Side-chain changes in a nanobody against ribonuclease VapC

The target was VapC, a bacterial ribonuclease. The site was a largely helical surface with adjoining loops, mixing hydrophobic and charged side chains.

Target sequence: MFLLDTNIVSELRKIRPHGAVVAWIESVADADLHLSAVTLGEIQAGIEITRDQDVIKAVEIEVWADQASATYNVLPMDASTFRVWAKLMHRQSNTVYEDAMIAATAIVHKLTVVTRNTRDFERFNVPLFNPFGD

Starting nanobody: QVQLQESGGGLVQPGGSLRLSCAASGSTSSRNIFGWYRQVPGKERELVATILPTGDTLFADSARGRFTISRGNAKNTVYLQMNNLKPEDTAVYYCWSMHVLVPNHITWGQGTQVTVSS

Predicted structure:
């Protein structure tokens, strides 16, 4: 049903996450929630940057990421997904690599991409939902 | 929204046993982290036990070896089995729940009284 973009996952981790996003995620059945392997990769890249500055904080985020990936179905990208990704990337800047990977995953699995950045995803013609309501 | 209801408290003699239950309802998921805190009047709440979605468990030192935590078959009920109870285990026991993706948002139950005395 739903594929969470990285910005939603990051919002939910905040000390004071946006109330509408919290209410939405708590209303959705677990079977309907999916994460992308791309999102886990983006989170790990952020962990490594954090580790350069604050090892304790980096470990805290890493423990959380391990729990999230053990709890939810993290969708990999196989060859067919990468072929879809390549089609989406045609004539696009490399700056949208990760967004296109999330969009390709959503297309292959027939999911709605959940993101605040709906304008960034419009180019990929995937179903979108913004739980922030803006 | 998750709603939690505790049961199974009561009066028991030292060395006795009780089994607390926590029934989760609403949009509760088997994927939540669940646990038990206890509070003695005039003191802060103390973590007792936690059960992760993976089935892994964590215990406070005061509970380790005497208490076990488990989920029911339907995974919407969480149990705390308390054995070899001592007077210092007397407290209000609260069930709590947390969505894995929302680590700073905890739901609490109403509490159930456990009293250990001769």
């Amino acid at each position: 049903m739903f594929l969470l973009d990285t910005n939603i996952v990051s919002e939910l981790r905040k000390i004071r996450p946006h109330g509408a996003v919290v209410a939405w995620i708590e209303s959705v059945a677990d079977a309907d929630l999916h994460l992308s392997a791309v999102t886990l990769g983006e989170i790990q890249a952020g962990i490594e940057i954090t580790r350069d500055q604050d090892v304790i904080k980096a470990v805290e985020i890493e423990v959380w990421a391990d729990q999230a990936s053990a709890t939810y179905n993290v969708l990999p990208m196989d060859a067919s997904t990468f072929r879809v990704w390549a089609k989406l990337m045609h004539r696009q800047s490399n700056t949208v690599y990760e967004d296109a990977m999330i969009a390709a995953t959503a297309i292959v699995h027939k999911l709605t991409v959940v993101t605040r950045n709906t304008r960034d995803f419009e180019r990929f013609n995937v179903p979108l939902f913004n739980p922030f309501g803006d | 929204q998750v709603q939690l209801q505790e049961s199974g408290g009561g009066l028991v003699q030292p060395g006795g046993s009780l089994r607390l239950s926590c029934a989760a309802s609403g949009s509760t998921s088997s994927r939540n982290i669940f646990g038990w805190y206890r509070q003695v009047p005039g003191k802060e709440r103390e973590l007792v036990a936690t059960i992760l979605p993976t089935g892994d468990t964590l215990f406070a030192d005061s509970a380790r070896g005497r208490f076990t935590i488990s989920r029911g078959n339907a995974k919407n009920t969480v149990y705390l089995q308390m054995n070899n109870l001592k007077p210092e285990d007397t407290a209000v026991y609260y069930c709590w729940s947390m969505h894995v993706l929302v680590p700073n948002h905890i739901t609490w139950g109403q509490g159930t009284q456990v009293t250990v005395s001769s």

All structures and outcomes were model predictions, and experiments might show otherwise. Residues were numbered sequentially along each chain, not by an antibody scheme. Initially, the binder's CDR1 loop met target Asp30, while CDR3 lay across target Leu12, Val22, Trp64 and Tyr72. Each round changed the current lead, the best nanobody so far.

Round 1 put asparagine in place of Arg31 and isoleucine in place of Leu101. If tested, this variant should fall far behind the starting design. Arg31 had hydrogen-bonded to target Asp30 and Thr71, and Leu101 had rested against target Tyr72. The variant could not be placed reliably, leaving the cause unresolved.

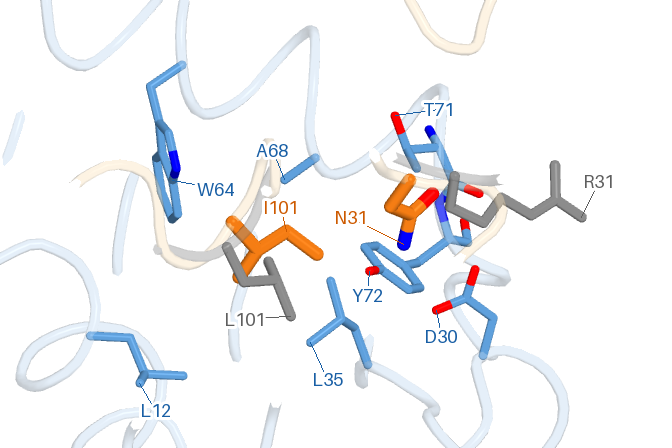
Asn31 and Ile101 (orange) overlaid on Arg31 and Leu101 (gray) in the earlier design's pose, with target Asp30, Thr71 and Tyr72 (blue). In every panel, a dashed line is a polar contact in that particular model; only those that persist from model to model count as bonds in the text.

Round 2 put phenylalanine in place of Leu52 and arginine in place of Met98, a pair expected to strengthen the complex. Phe52 lay against target Gln67, which leucine had only grazed, while Arg98 made no lasting contact. Elsewhere, binder Arg31 gained a salt bridge to target Asp30, and binder Thr54 and Leu101 reached target Ala70 and Leu12, respectively, so the benefit may have been partly indirect. Both changes were kept.

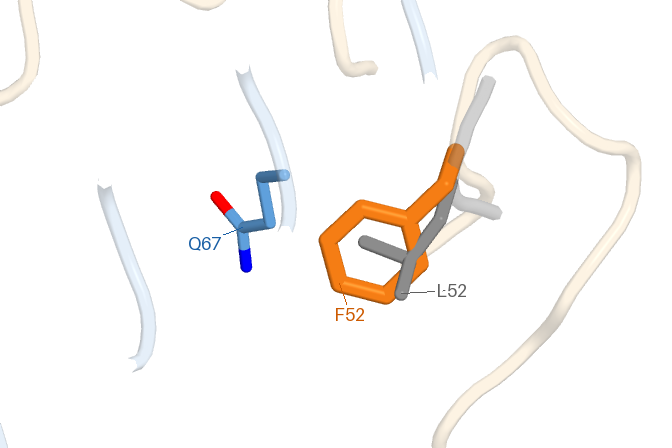
Phenylalanine in place of Leu52, with target Gln67.

Round 3, with alanine in place of Val102 and leucine in place of Pro103, gave a weaker predicted binder than the current lead. Leu103 retained proline's contacts with target Arg13 and Trp64. However, valine had met target Leu12 and Val22, whereas alanine only brushed Leu12, suggesting lost hydrophobic packing. Binder His105 also lost its hydrogen bond to target Glu26.

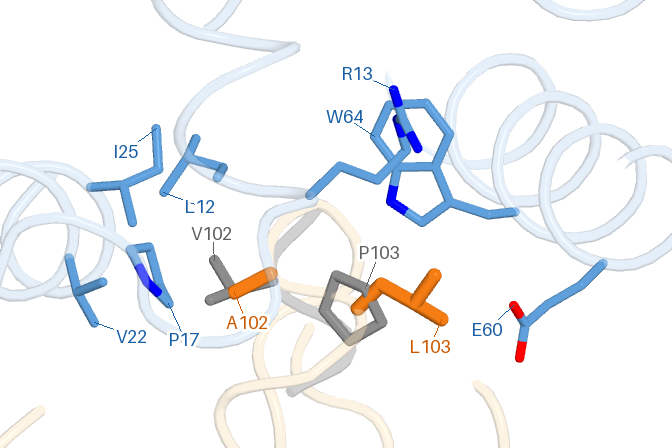
Changes to Ala102 and Leu103, with target Leu12, Arg13, Val22 and Trp64.

Round 4 put glutamine in place of His99 and isoleucine in place of Val102. By the model's reckoning, binding was about as good as before. Glutamine gave up histidine's contact with target Ile25 and hydrogen bond to target Tyr72, while isoleucine preserved valine's contacts. Neither change was kept.

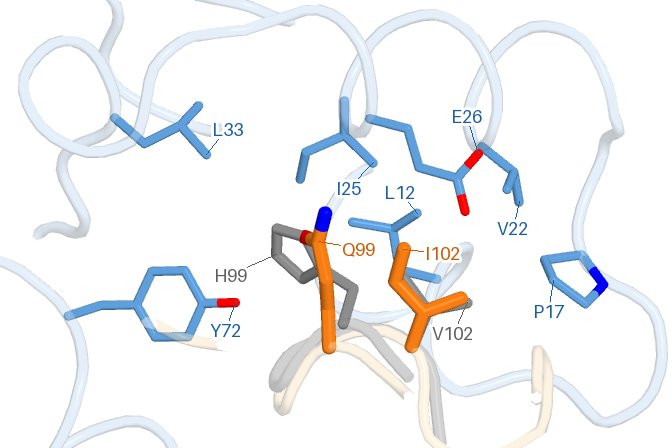
Changes to Gln99 and Ile102, with target Leu12, Val22, Ile25 and Tyr72.

Round 5 put threonine in place of Ser27 and arginine in place of Leu101. In a test, this variant should trail the current lead by a wide margin. Ser27 had bonded to the backbone of target Glu26, and Leu101 had sat among target Leu12, Ala68 and Tyr72. No dependable arrangement emerged, plausibly because a charge is costly to bury in such hydrophobic surroundings.

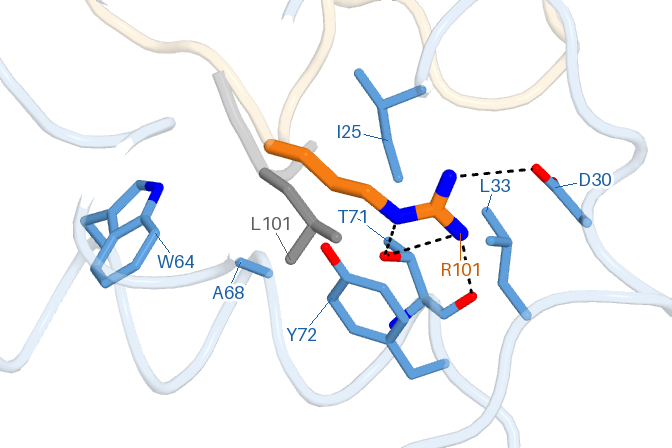
Arginine in place of Leu101, with target Trp64, Ala68 and Tyr72.

Round 6, with threonine in place of Phe52 and leucine in place of His99, was expected to strengthen the complex. Thr52 scarcely reached target Gln67, and Leu99 lay against target Glu26 instead of Ile25 and Tyr72. These contacts did not readily explain the gain, but new backbone-mediated hydrogen bonds from binder Ser30 and Arg31 to target Asp30, and from Arg31 to target Thr71, may have contributed. Both changes were carried forward.

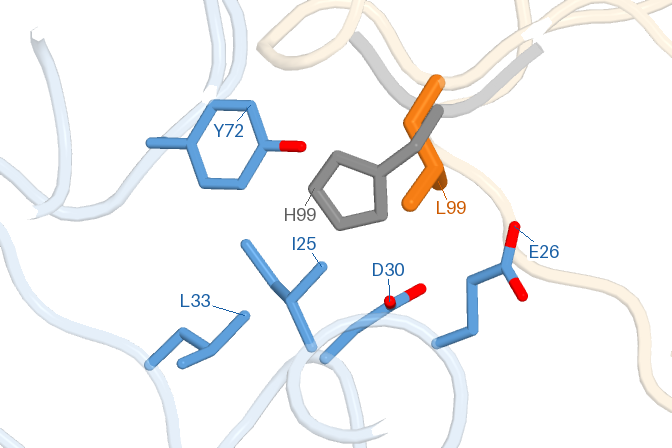
Leucine in place of His99, with target Ile25, Glu26 and Tyr72.

Round 7, with valine in place of Ser30 and isoleucine in place of Leu101, gave much the same predicted binding as the current lead. Val30 lost serine's side-chain hydrogen bond to target Asp30 but kept the backbone bond. Ile101 preserved leucine's contacts and added target Val9 and Leu35. Loss and gain may have cancelled, and the current lead stood.

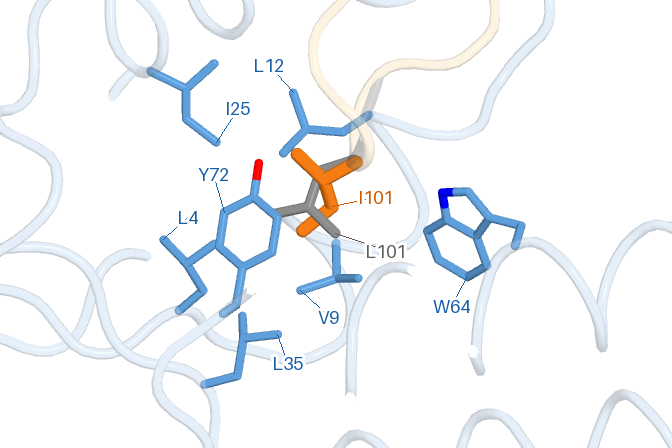
Isoleucine in place of Leu101, with target Val9, Leu12, Leu35 and Trp64.

Round 8 put histidine in place of Ser30 and valine in place of Leu101. The model judged this a far weaker binder. His30 lost serine's bonds to target Asp30, and the shorter Val101 no longer packed against target Leu12 or Trp64, although its backbone bond to Trp64 survived. Binder Arg31 and Val100 also lost contacts, suggesting that both loops had loosened.

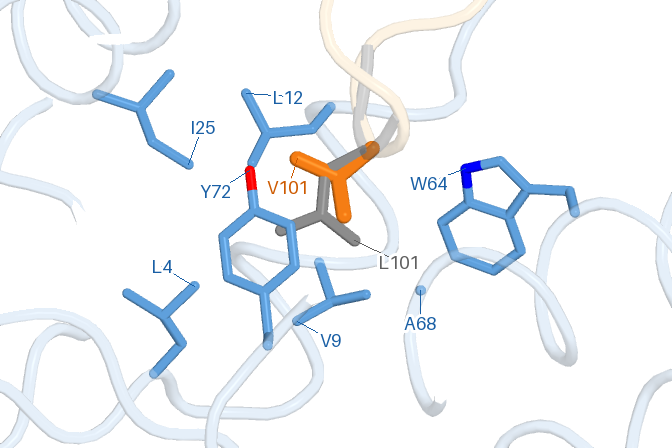
Valine in place of Leu101, with target Leu12, Trp64 and Tyr72.

Round 9 put alanine in place of Ser29 and lysine in place of Ser30. If tested, this variant should come out about level with the current lead. The serines' hydrogen bonds to target Asp30 disappeared, but Lys30 lay against that residue, where its opposite charge perhaps compensated. Neither change was adopted.

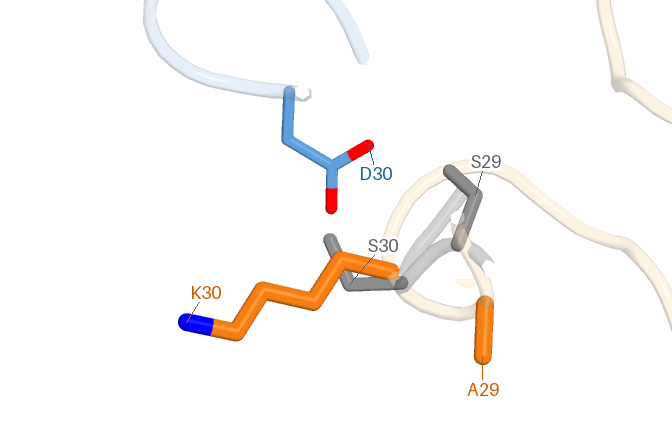
Changes to Ala29 and Lys30, with target Asp30.

Round 10, with aspartate in place of Leu99 and leucine in place of His105, was expected to leave the complex about as stable. Asp99 traded contact with target Glu26 for a hydrogen bond to target Tyr72. Leu105 lost histidine's bond to Glu26 but touched target Pro17 as well as Val22. CDR1 exchanged some bonds to target Asp30 for others nearby, and the current lead was retained.

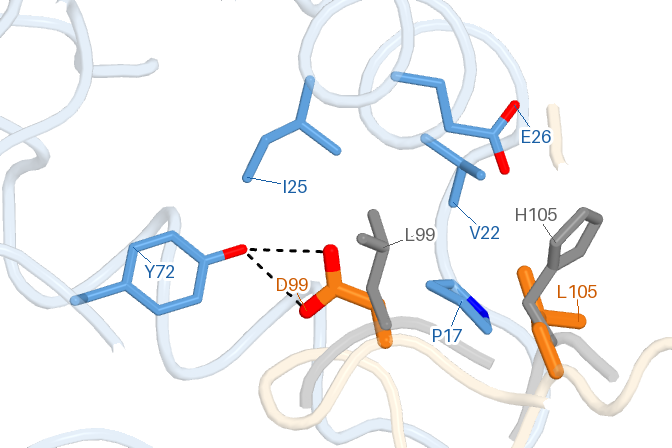
Changes to Asp99 and Leu105, with target Pro17, Val22, Glu26 and Tyr72.

Round 11, with valine in place of Leu99 and methionine in place of Val100, produced a weaker predicted binder. Val99 only skimmed target Glu26, and Met100 lacked valine's contacts with target Ala68 and Thr71. Binder Leu101 also lost its backbone bond to target Trp64, suggesting that the longer methionine fitted poorly against this helix.

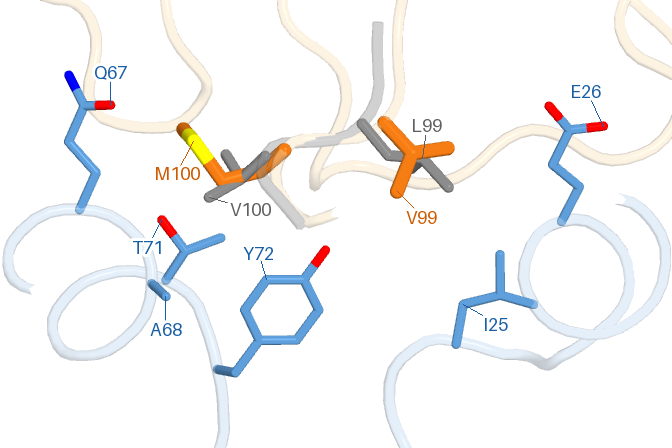
Changes to Val99 and Met100, with target Glu26, Ala68 and Thr71.

Round 12 put lysine in place of Arg31 and serine in place of Leu101. By the model's estimate, binding weakened. Lys31 formed a salt bridge with target Asp30 but left target Thr71 and Tyr72, while binder Ser29 and Ser30 lost their bonds to Asp30. Ser101 hydrogen-bonded to Tyr72 but gave up packing against target Leu12 and Trp64. The new contacts apparently could not offset the losses.

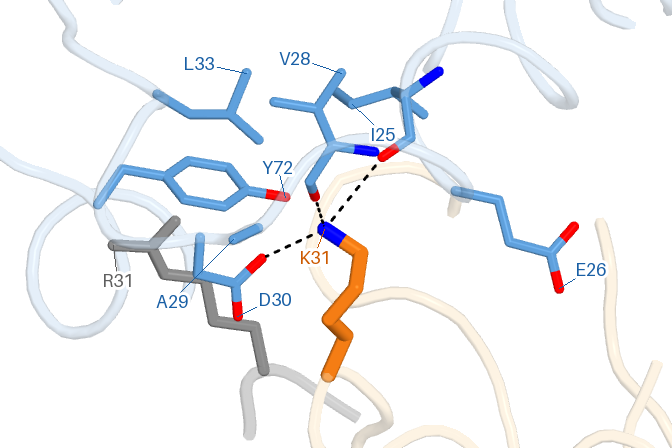
Lysine in place of Arg31, with target Ile25, Val28, Asp30 and Tyr72.

Round 13 put tyrosine in place of Asn32 and isoleucine in place of Val102. In a test, this variant should come out ahead of the current lead. Tyr32 lightly touched target Glu26, where asparagine had made no lasting contact, and Ile102 added target Ile25 to Leu12 and Val22. Fuller packing may have helped, although the round 4 pair containing Ile102 had brought no gain. Both changes were kept.

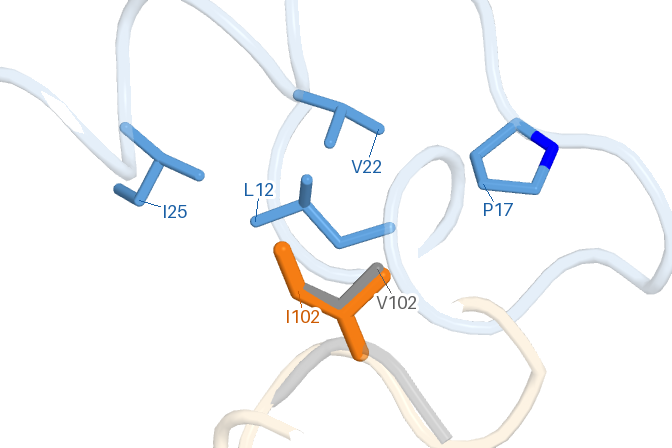
Isoleucine in place of Val102, with target Leu12, Val22 and Ile25.

Round 14, with threonine in place of Ser29 and proline in place of Ile102, was expected to weaken the complex greatly. Ser29 had bonded to target Asp30, and Ile102 had covered target Leu12, Val22 and Ile25. The model found no convincing placement, possibly because proline's rigid backbone distorted CDR3.

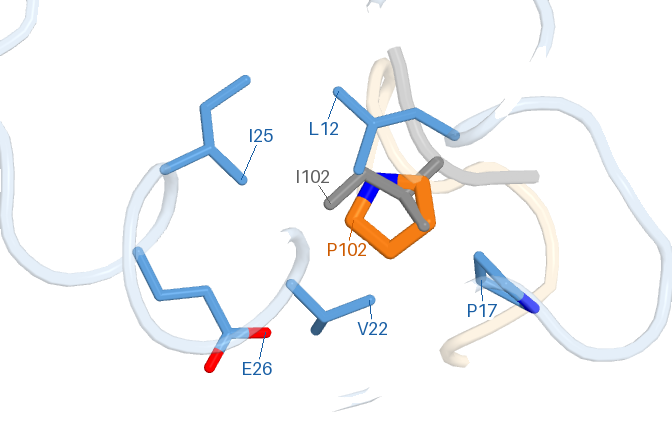
Proline in place of Ile102, with target Leu12, Val22 and Ile25.

Round 15, with asparagine in place of Ser30 and phenylalanine in place of Leu99, yielded a weaker predicted binder. Phe99 pressed against target Ile25 and Glu26, which leucine by then only grazed, while Asn30 kept just the backbone bond to target Asp30. Binder Arg31 and Leu101 lost hydrogen bonds to target Asp30 and Trp64, respectively, so the bulky ring may have displaced its neighbours.

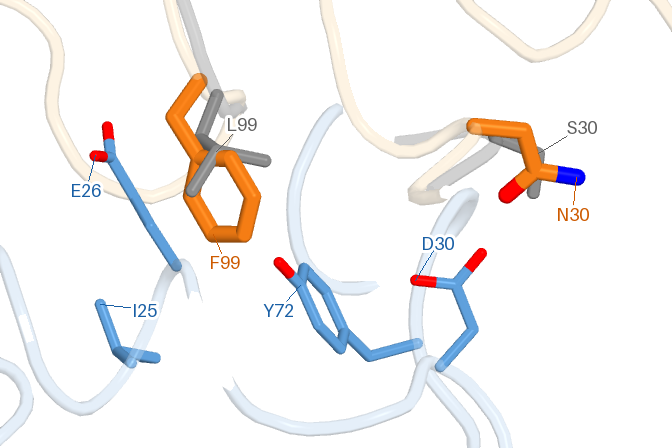
Changes to Asn30 and Phe99, with target Ile25, Glu26 and Asp30.

Round 16 put arginine in place of Ser29 and tryptophan in place of Asn104. By the model's reckoning, this was a far weaker binder. Arg29 lost serine's bond to target Asp30. Trp104 still met target Arg13 and Ile15 but lost target Lys14, suggesting that a small polar side chain better suited this loop's backbone.

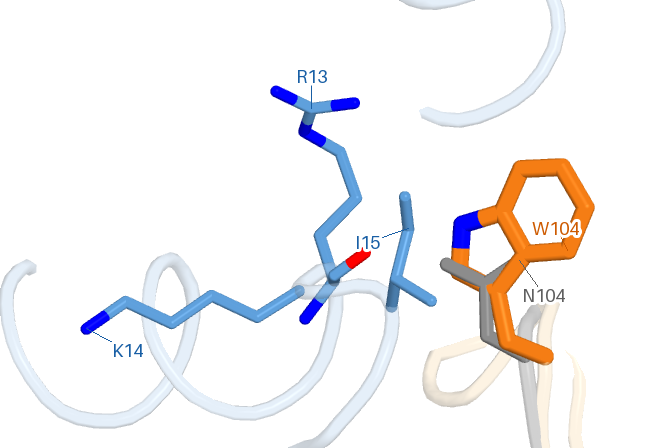
Tryptophan in place of Asn104, with target Arg13, Lys14 and Ile15.

The best design came from round 13 and was predicted to bind far better than the start. Its new residues were Tyr32, Thr52, Arg98, Leu99 and Ile102.

Final nanobody: QVQLQESGGGLVQPGGSLRLSCAASGSTSSRYIFGWYRQVPGKERELVATITPTGDTLFADSARGRFTISRGNAKNTVYLQMNNLKPEDTAVYYCWSRLVLIPNHITWGQGTQVTVSS

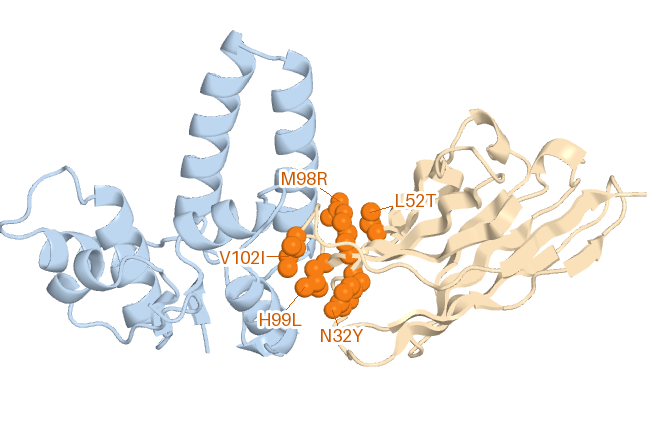
The final complex, with the target pale blue, the binder pale orange and side chains differing from the start as orange spheres.

Overall, the predictions favored an aliphatic core in CDR3: valine at 100 against the target helix bearing Ala68 and Thr71, leucine or isoleucine at 101 against target Leu12 and Tyr72, and isoleucine or valine at 102 against target Leu12 and Val22. Backbone bonds from binder positions 100 and 101 to target Trp64 accompanied this packing. On either side, they favored polar anchors, with binder Arg31 at target Asp30 and Thr71, and binder Asn104 at the backbone of target Arg13 and Lys14. Binder positions 29, 30, 99 and 105 accepted some variety.

Because changes came in pairs, these individual preferences remained inferences. With that caveat, the predictions argued against replacing Arg31, lengthening residue 100, placing short or charged side chains at 101, using alanine or proline at 102, and adding large aromatic rings at 99 or 104.